The starting design was a 121-residue nanobody (VHH) modelled against a short-chain dehydrogenase/reductase (SDR) from Nitrososphaerota, possibly just one domain of that enzyme.

Target sequence: MSIEGKVAIITGASSGIGYATALALSKAGAKVAIGARRTDKLEQLENEIKKSGGEVLSQKLDVTKKTDCDAIVEQAIKKWGTVDILVNNAGLMPLSFIKSLKVDEWEQMIDVNIKGVLYCTAAVIPHLKEKNQVI

Starting nanobody: QVQLQESGGGVVGPGGSLRLACAFSGRTSSIFVVAWFRQTPGEERDFVAAIIRSNGVTSYGDFVEGRFTITRDNAKNTVNLQMNFLKPEDTADYYCAALVAIGGGIFTDYWGQGTQVTVSS

Numbering is sequential along each chain, not an antibody scheme. All structures and binding effects here were computed, not measured in a lab.

The nanobody's CDR3 lay along a target strand, with G105 and F107 making backbone hydrogen bonds to target L86 and, for F107, N88. Binder F32, A35, F37, F47, I52 and L99 covered a mostly hydrophobic surface including target I3, I17, A20, T21, A24 and L25. Framework E44 formed salt bridges with target R38 and K41. Each step was made on the best design so far, which I call the template.

## Step 1: V33E

The V33E variant's predicted binding underperformed the template's. In CDR1, V33 had only grazed target I17 and T21, and with glutamate the complex could not be modelled reliably. A charge facing this largely nonpolar helix probably gives up water without finding a partner.

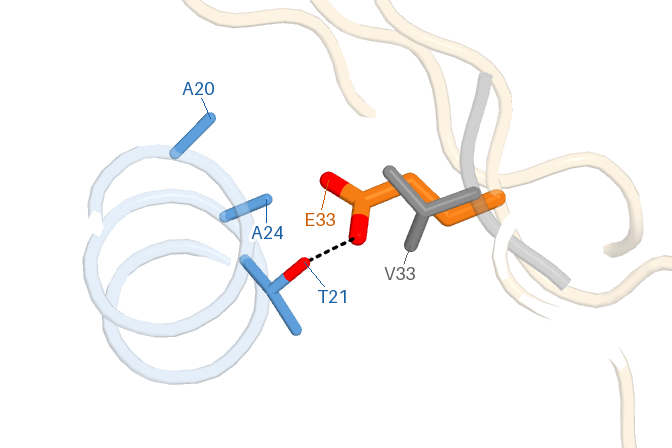
V33E near target A20, T21 and A24, with the old side chain gray, the new one orange and target residues blue. In every panel, a dashed line is a polar contact in that particular model; the text goes by what most predictions agree on, which may be fewer bonds.

## Step 2: A35Q

With A35Q, the binder was predicted to grip the target far worse. The methyl group of A35, in CDR1, had rested against target I17, and the variant had no dependable placement. Glutamine is likely too long and polar for that spot.

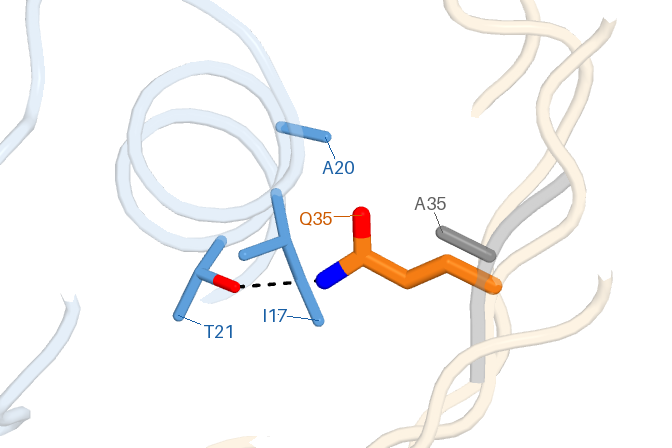
A35Q with target I17, A20 and T21.

## Step 3: L99W/G105R

My reading of the prediction is that L99W/G105R greatly weakened binding. In CDR3, L99 had nestled against target I17, T21 and V87, while G105 paired with the backbone of target L86. No convincing complex emerged. Either the bulky ring or the new charge could be responsible, and this step could not separate them.

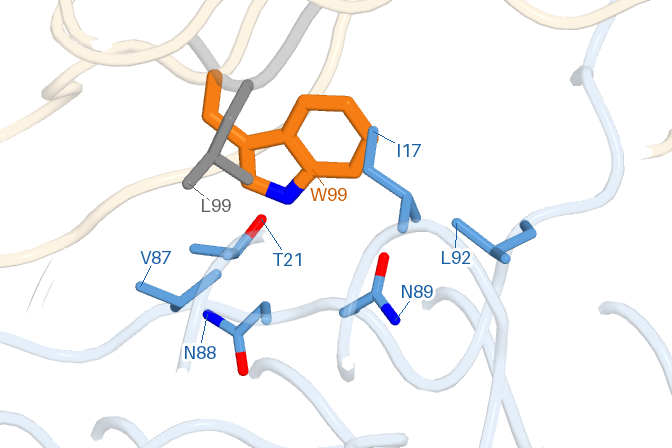
L99W with target I17, T21, V87, N88, N89 and L92.

## Step 4: V57T

With V57T adopted, the target was expected to be held more tightly. In CDR2, valine had contacted target K27, and threonine reached both K27 and A28. The two side chains have nearly the same shape, so the extra contact is a thin explanation, though a hydroxyl may suit the surroundings of a lysine. V57T was carried forward.

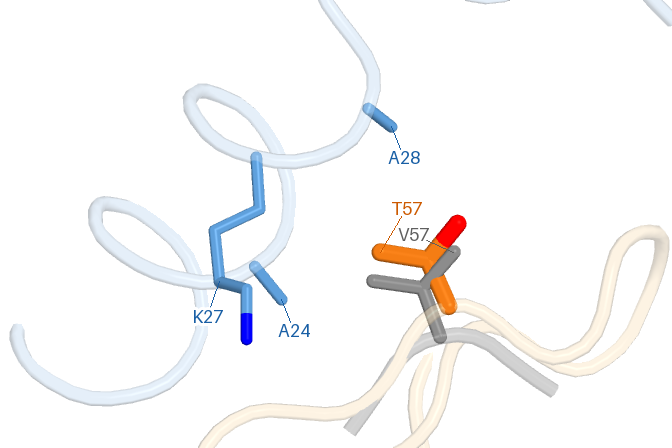
V57T beside target A24, K27 and A28.

## Step 5: G105W

The G105W variant fell short of the template in predicted binding. Tryptophan kept the backbone hydrogen bond to target L86 and added packing against target M1 and I85, so the contacts don't explain the loss. Possibly CDR3 needs glycine's conformational freedom to lie comfortably along the strand.

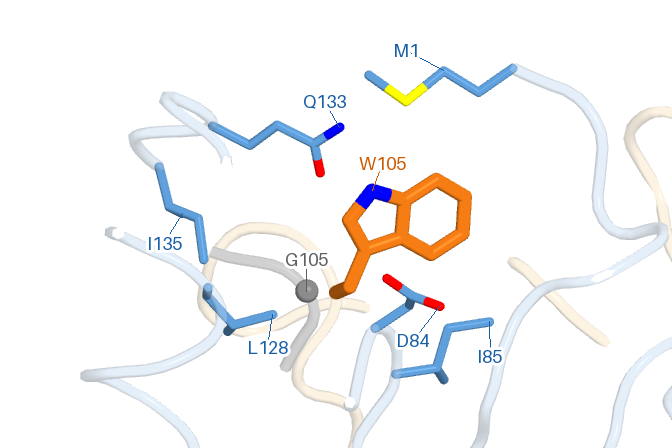
G105W among target M1, D84, I85, L128, Q133 and I135.

## Step 6: D109W

With D109W, the modelled grip on the target was worse. Aspartate in CDR3 had leaned on target I17. Tryptophan packed against target I17 and T21 and hydrogen-bonded to T21 and N89, but the whole binder shifted.

Binder I52 gained target A28 and binder W111 gained I17, while binder F32, A35 and F47 lost target M1, I17 and Y19, respectively. The large ring seems to have won its contacts at the expense of the wider fit.

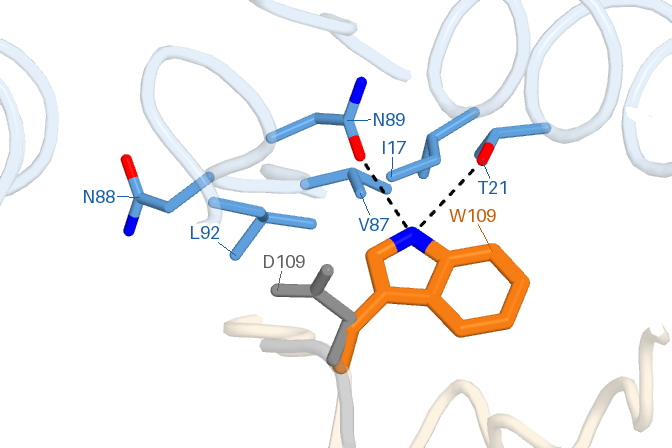
D109W with target I17, T21, V87, N88, N89 and L92.

## Step 7: N55G

Going by the models, N55G weakened binding. In CDR2, N55 had just brushed target I3 and A28, and glycine made no lasting contact. Binder S54 gained a hydrogen bond to the backbone of target M1, but binder I52 lost target I3. The asparagine may matter more for shaping the loop than for touching the target.

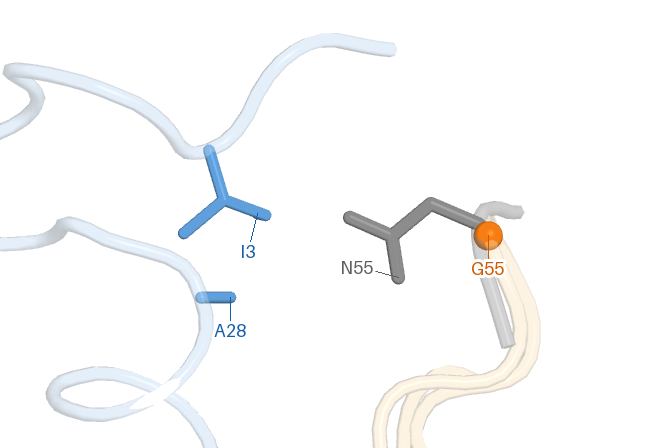
N55G near target I3 and A28.

## Step 8: F32L/T57V

With F32L/T57V in place, the target was predicted to be held more weakly. The F32 ring in CDR1 had covered target M1, I3 and L25, whereas leucine scarcely reached I3 and L25. Valine at binder position 57 kept both target K27 and A28, so the A28 contact was not unique to threonine. Losing the ring plausibly hurt, but the pair also undid the substitution from step 4, so the blame cannot be assigned.

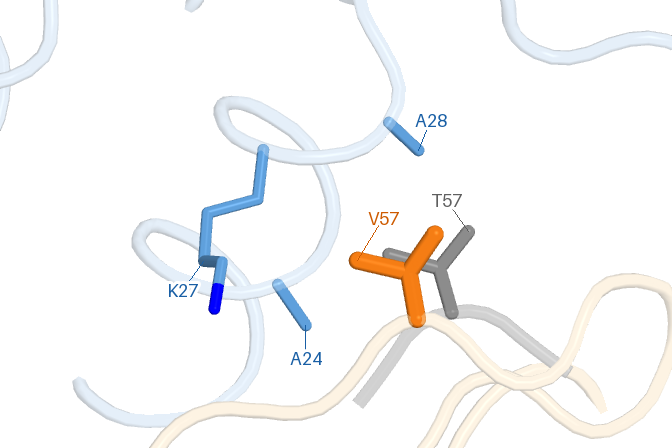
T57V beside target A24, K27 and A28.

## Step 9: T108Y

The T108Y variant's computed binding fell far below the template's. In CDR3, T108 had made only glancing contact with target N88, and tyrosine left the binding geometry uncertain. A long, rigid ring may not fit so close to the paired backbones.

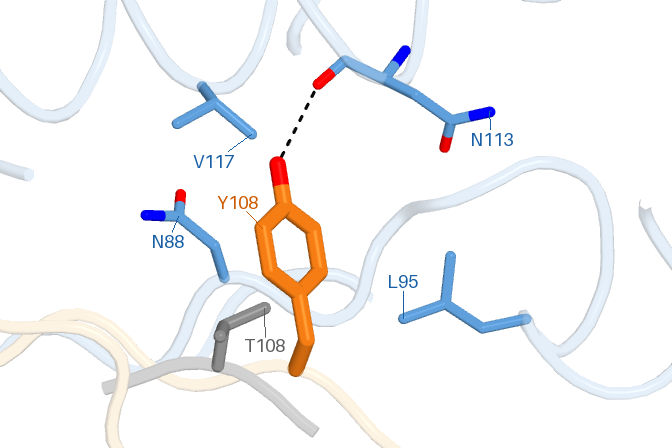
T108Y with target N88, L95, N113 and V117.

## Step 10: F107L

With F107L, the predicted grip was much worse. Binder F107 had packed against target I85, V87 and I135 while its backbone bonded to L86 and N88. The leucine variant could not be placed with any certainty. Leucine can make the same backbone bonds, so I suspect the broad ring is what seats this part of CDR3.

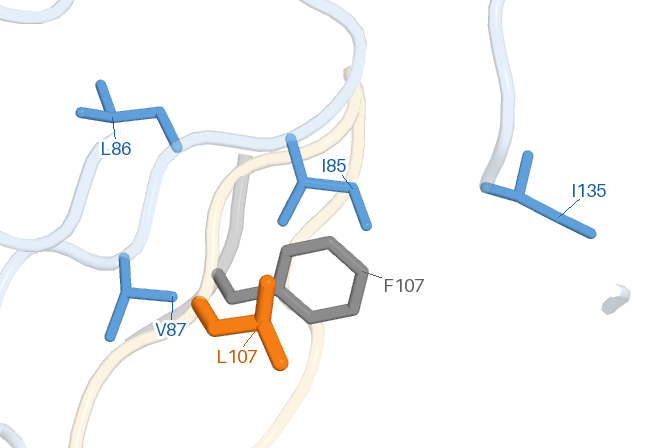
F107L with target I85, L86, V87 and I135.

## Step 11: I52T

The calculations suggested that I52T sharply weakened binding. In CDR2, I52 had lain against target I3, A24 and L25, and with threonine no trustworthy arrangement was found. Threonine keeps the branched shape but is shorter and polar, probably a poor match for that greasy patch.

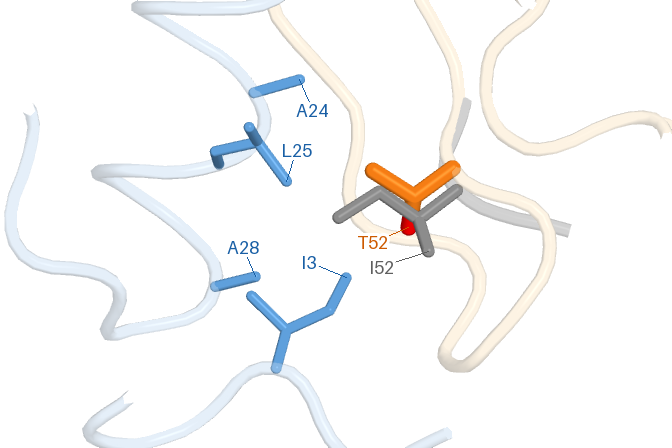
I52T with target I3, A24, L25 and A28.

## Step 12: T57Y/F107L

Had T57Y/F107L been adopted, the modelled hold on the target would have been far weaker. The substitutions replaced the threonine at target K27 and A28 and the ring at target I85, V87 and I135, and no reliable complex resulted. F107L alone had already done that, so this says little about tyrosine at binder position 57.

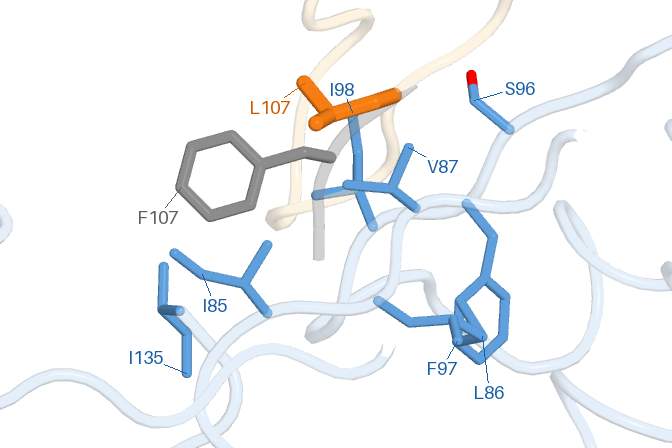
F107L with target I85, L86, V87, S96, F97, I98 and I135.

## Step 13: F107W/T108I

The F107W/T108I variant trailed the template badly in predicted binding. Binder F107 had sat on the target strand, with T108 skimming target N88, and the variant's position was unresolved. Tryptophan may overfill the space that phenylalanine occupied, but neither substitution was tried alone.

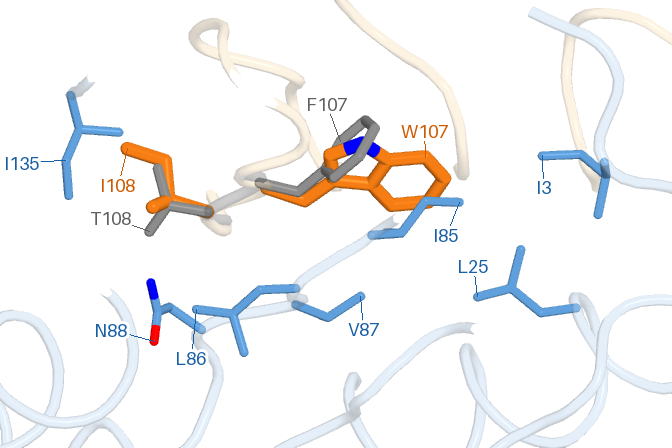
F107W/T108I with target I3, L25, I85, L86, V87, N88 and I135.

## Step 14: D109P

With D109P, the binder was predicted to grip better. Aspartate had contacted target I17, and proline settled against target N89 instead. Binder S59 gained target L23, while binder I52 lost target I3.

Proline removes a charge from beside a hydrophobic residue and may stiffen CDR3. Tryptophan had removed that charge too, so compactness or backbone restraint probably mattered. D109P joined V57T in the template.

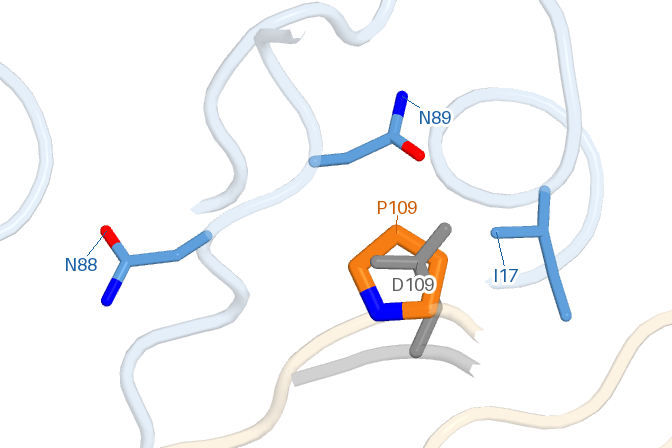
D109P near target I17, N88 and N89.

## Step 15: A50Q/T57F

My takeaway from the prediction is that A50Q/T57F weakened binding severely. In CDR2, A50 had lightly touched target A20 and A24, and T57 had rested on K27 and A28. The variant gave no credible binding mode. Both substitutions add bulk against one helix, so crowding is plausible, though either could be the cause.

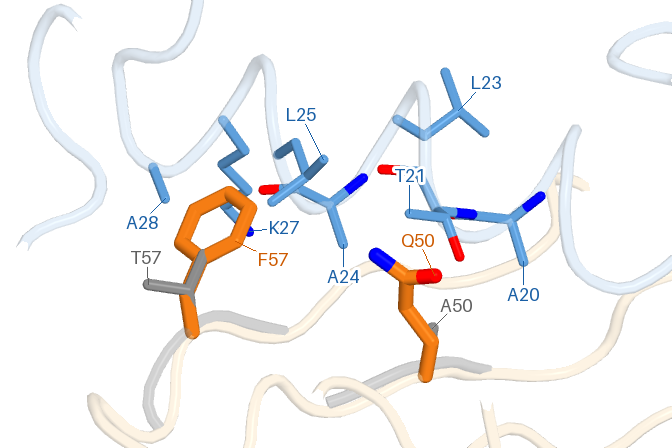
A50Q/T57F laid onto the earlier design's pose, with target A20, T21, L23, A24, L25, K27 and A28.

## Step 16: G104L

With G104L, the target was expected to be held about equally tightly. Glycine in CDR3 had grazed target L128, and leucine only grazed D84 and L128. The side chain apparently found room but little to bury itself against, and the template kept its glycine.

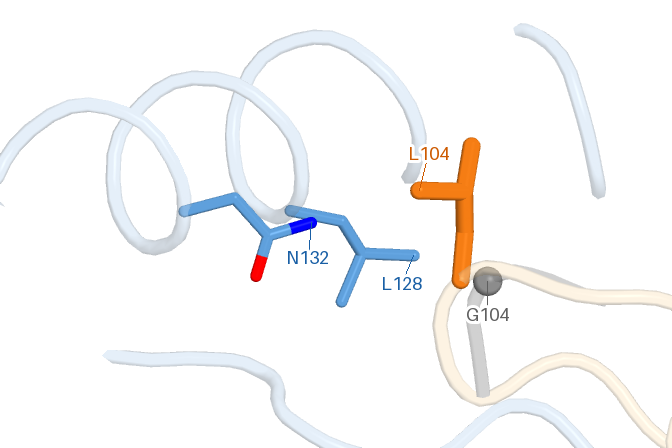
G104L near target L128 and N132.

## Step 17: L99W

The L99W variant's predicted binding was far poorer than the template's. Leucine had fitted among target I17, T21 and V87, and tryptophan again gave no dependable complex. The space between helix and strand is likely too tight for it. L99W could therefore account for step 3, leaving the effect of G105R unknown.

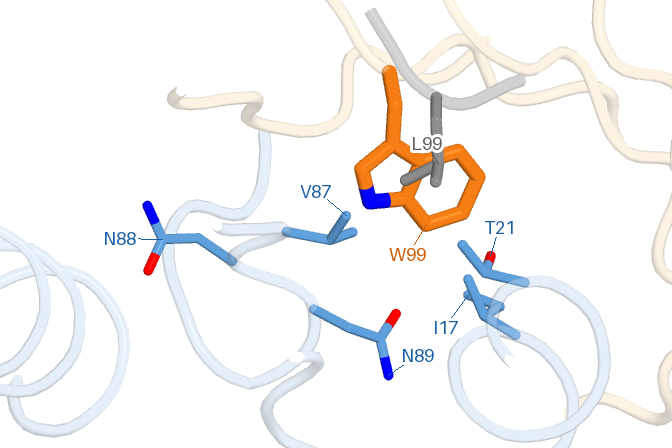
L99W with target I17, T21, V87, N88 and N89.

## Step 18: G103L/T108L

With G103L/T108L, the modelled grip improved. In CDR3, G103 had lacked any stable contact, and L103 packed against target I125. Where T108 had skimmed target N88, L108 pressed against both N88 and V117. Binder F32 also gained target I85.

Both leucines reached hydrophobic helix residues, and at position 108 leucine may bend into a space that tyrosine could not use. Neither was tried alone, so the credit belongs to the pair, and both were kept.

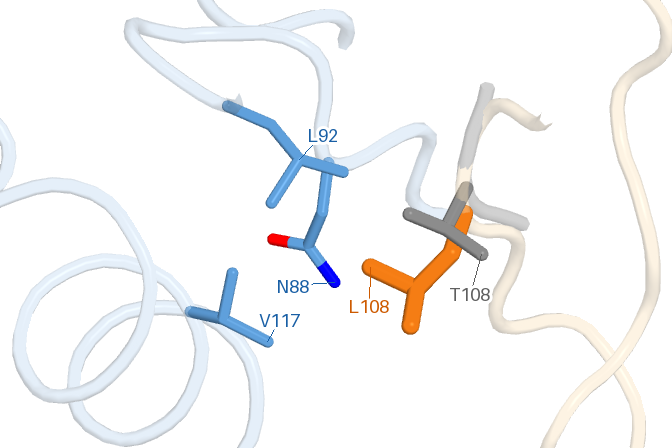
T108L with target N88, L92 and V117.

## What this target wants

The best design was V57T/G103L/T108L/D109P. Its predicted binding was far better than the starting design's, and its interface was modelled with confidence.

Final nanobody: QVQLQESGGGVVGPGGSLRLACAFSGRTSSIFVVAWFRQTPGEERDFVAAIIRSNGTTSYGDFVEGRFTITRDNAKNTVNLQMNFLKPEDTADYYCAALVAILGGIFLPYWGQGTQVTVSS

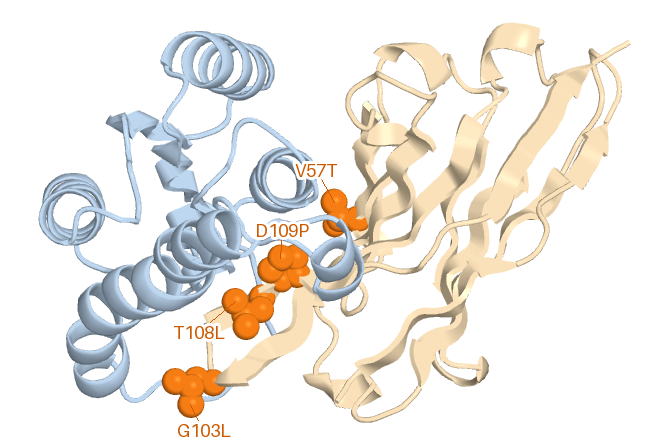
The whole final complex, with the target pale blue, the binder pale orange and side chains that differ from the start as orange spheres.

The predictions favor a CDR3 that pairs backbone to backbone with target L86 and N88, with glycine at binder position 105 and phenylalanine at 107. Around that, they favor medium aliphatic side chains on the binder: L99 against target I17, T21 and V87, I106 against L86, T121 and L128, and the L103/L108 pair against I125 and V117. Compact proline suited binder position 109.

Elsewhere, they favor keeping binder F32 and I52 on the hydrophobic patch around target L25, with small residues at 33 and 35, asparagine at 55 and threonine at 57. Framework F37 and F47 covered the target helix, and E44 paired with target K41, though none of these was varied. Binder D62 sat near the like-charged target E48, an untested possible liability.

The changes to avoid, by these predictions, are charged or long polar side chains facing target I17, smaller replacements for binder I52 or F107, and large aromatics at binder positions 99, 105, 108 and 109. The tryptophans at 105 and 109 both added contacts yet lowered predicted binding, so a new contact seems worth having only if the rest of the fit is undisturbed.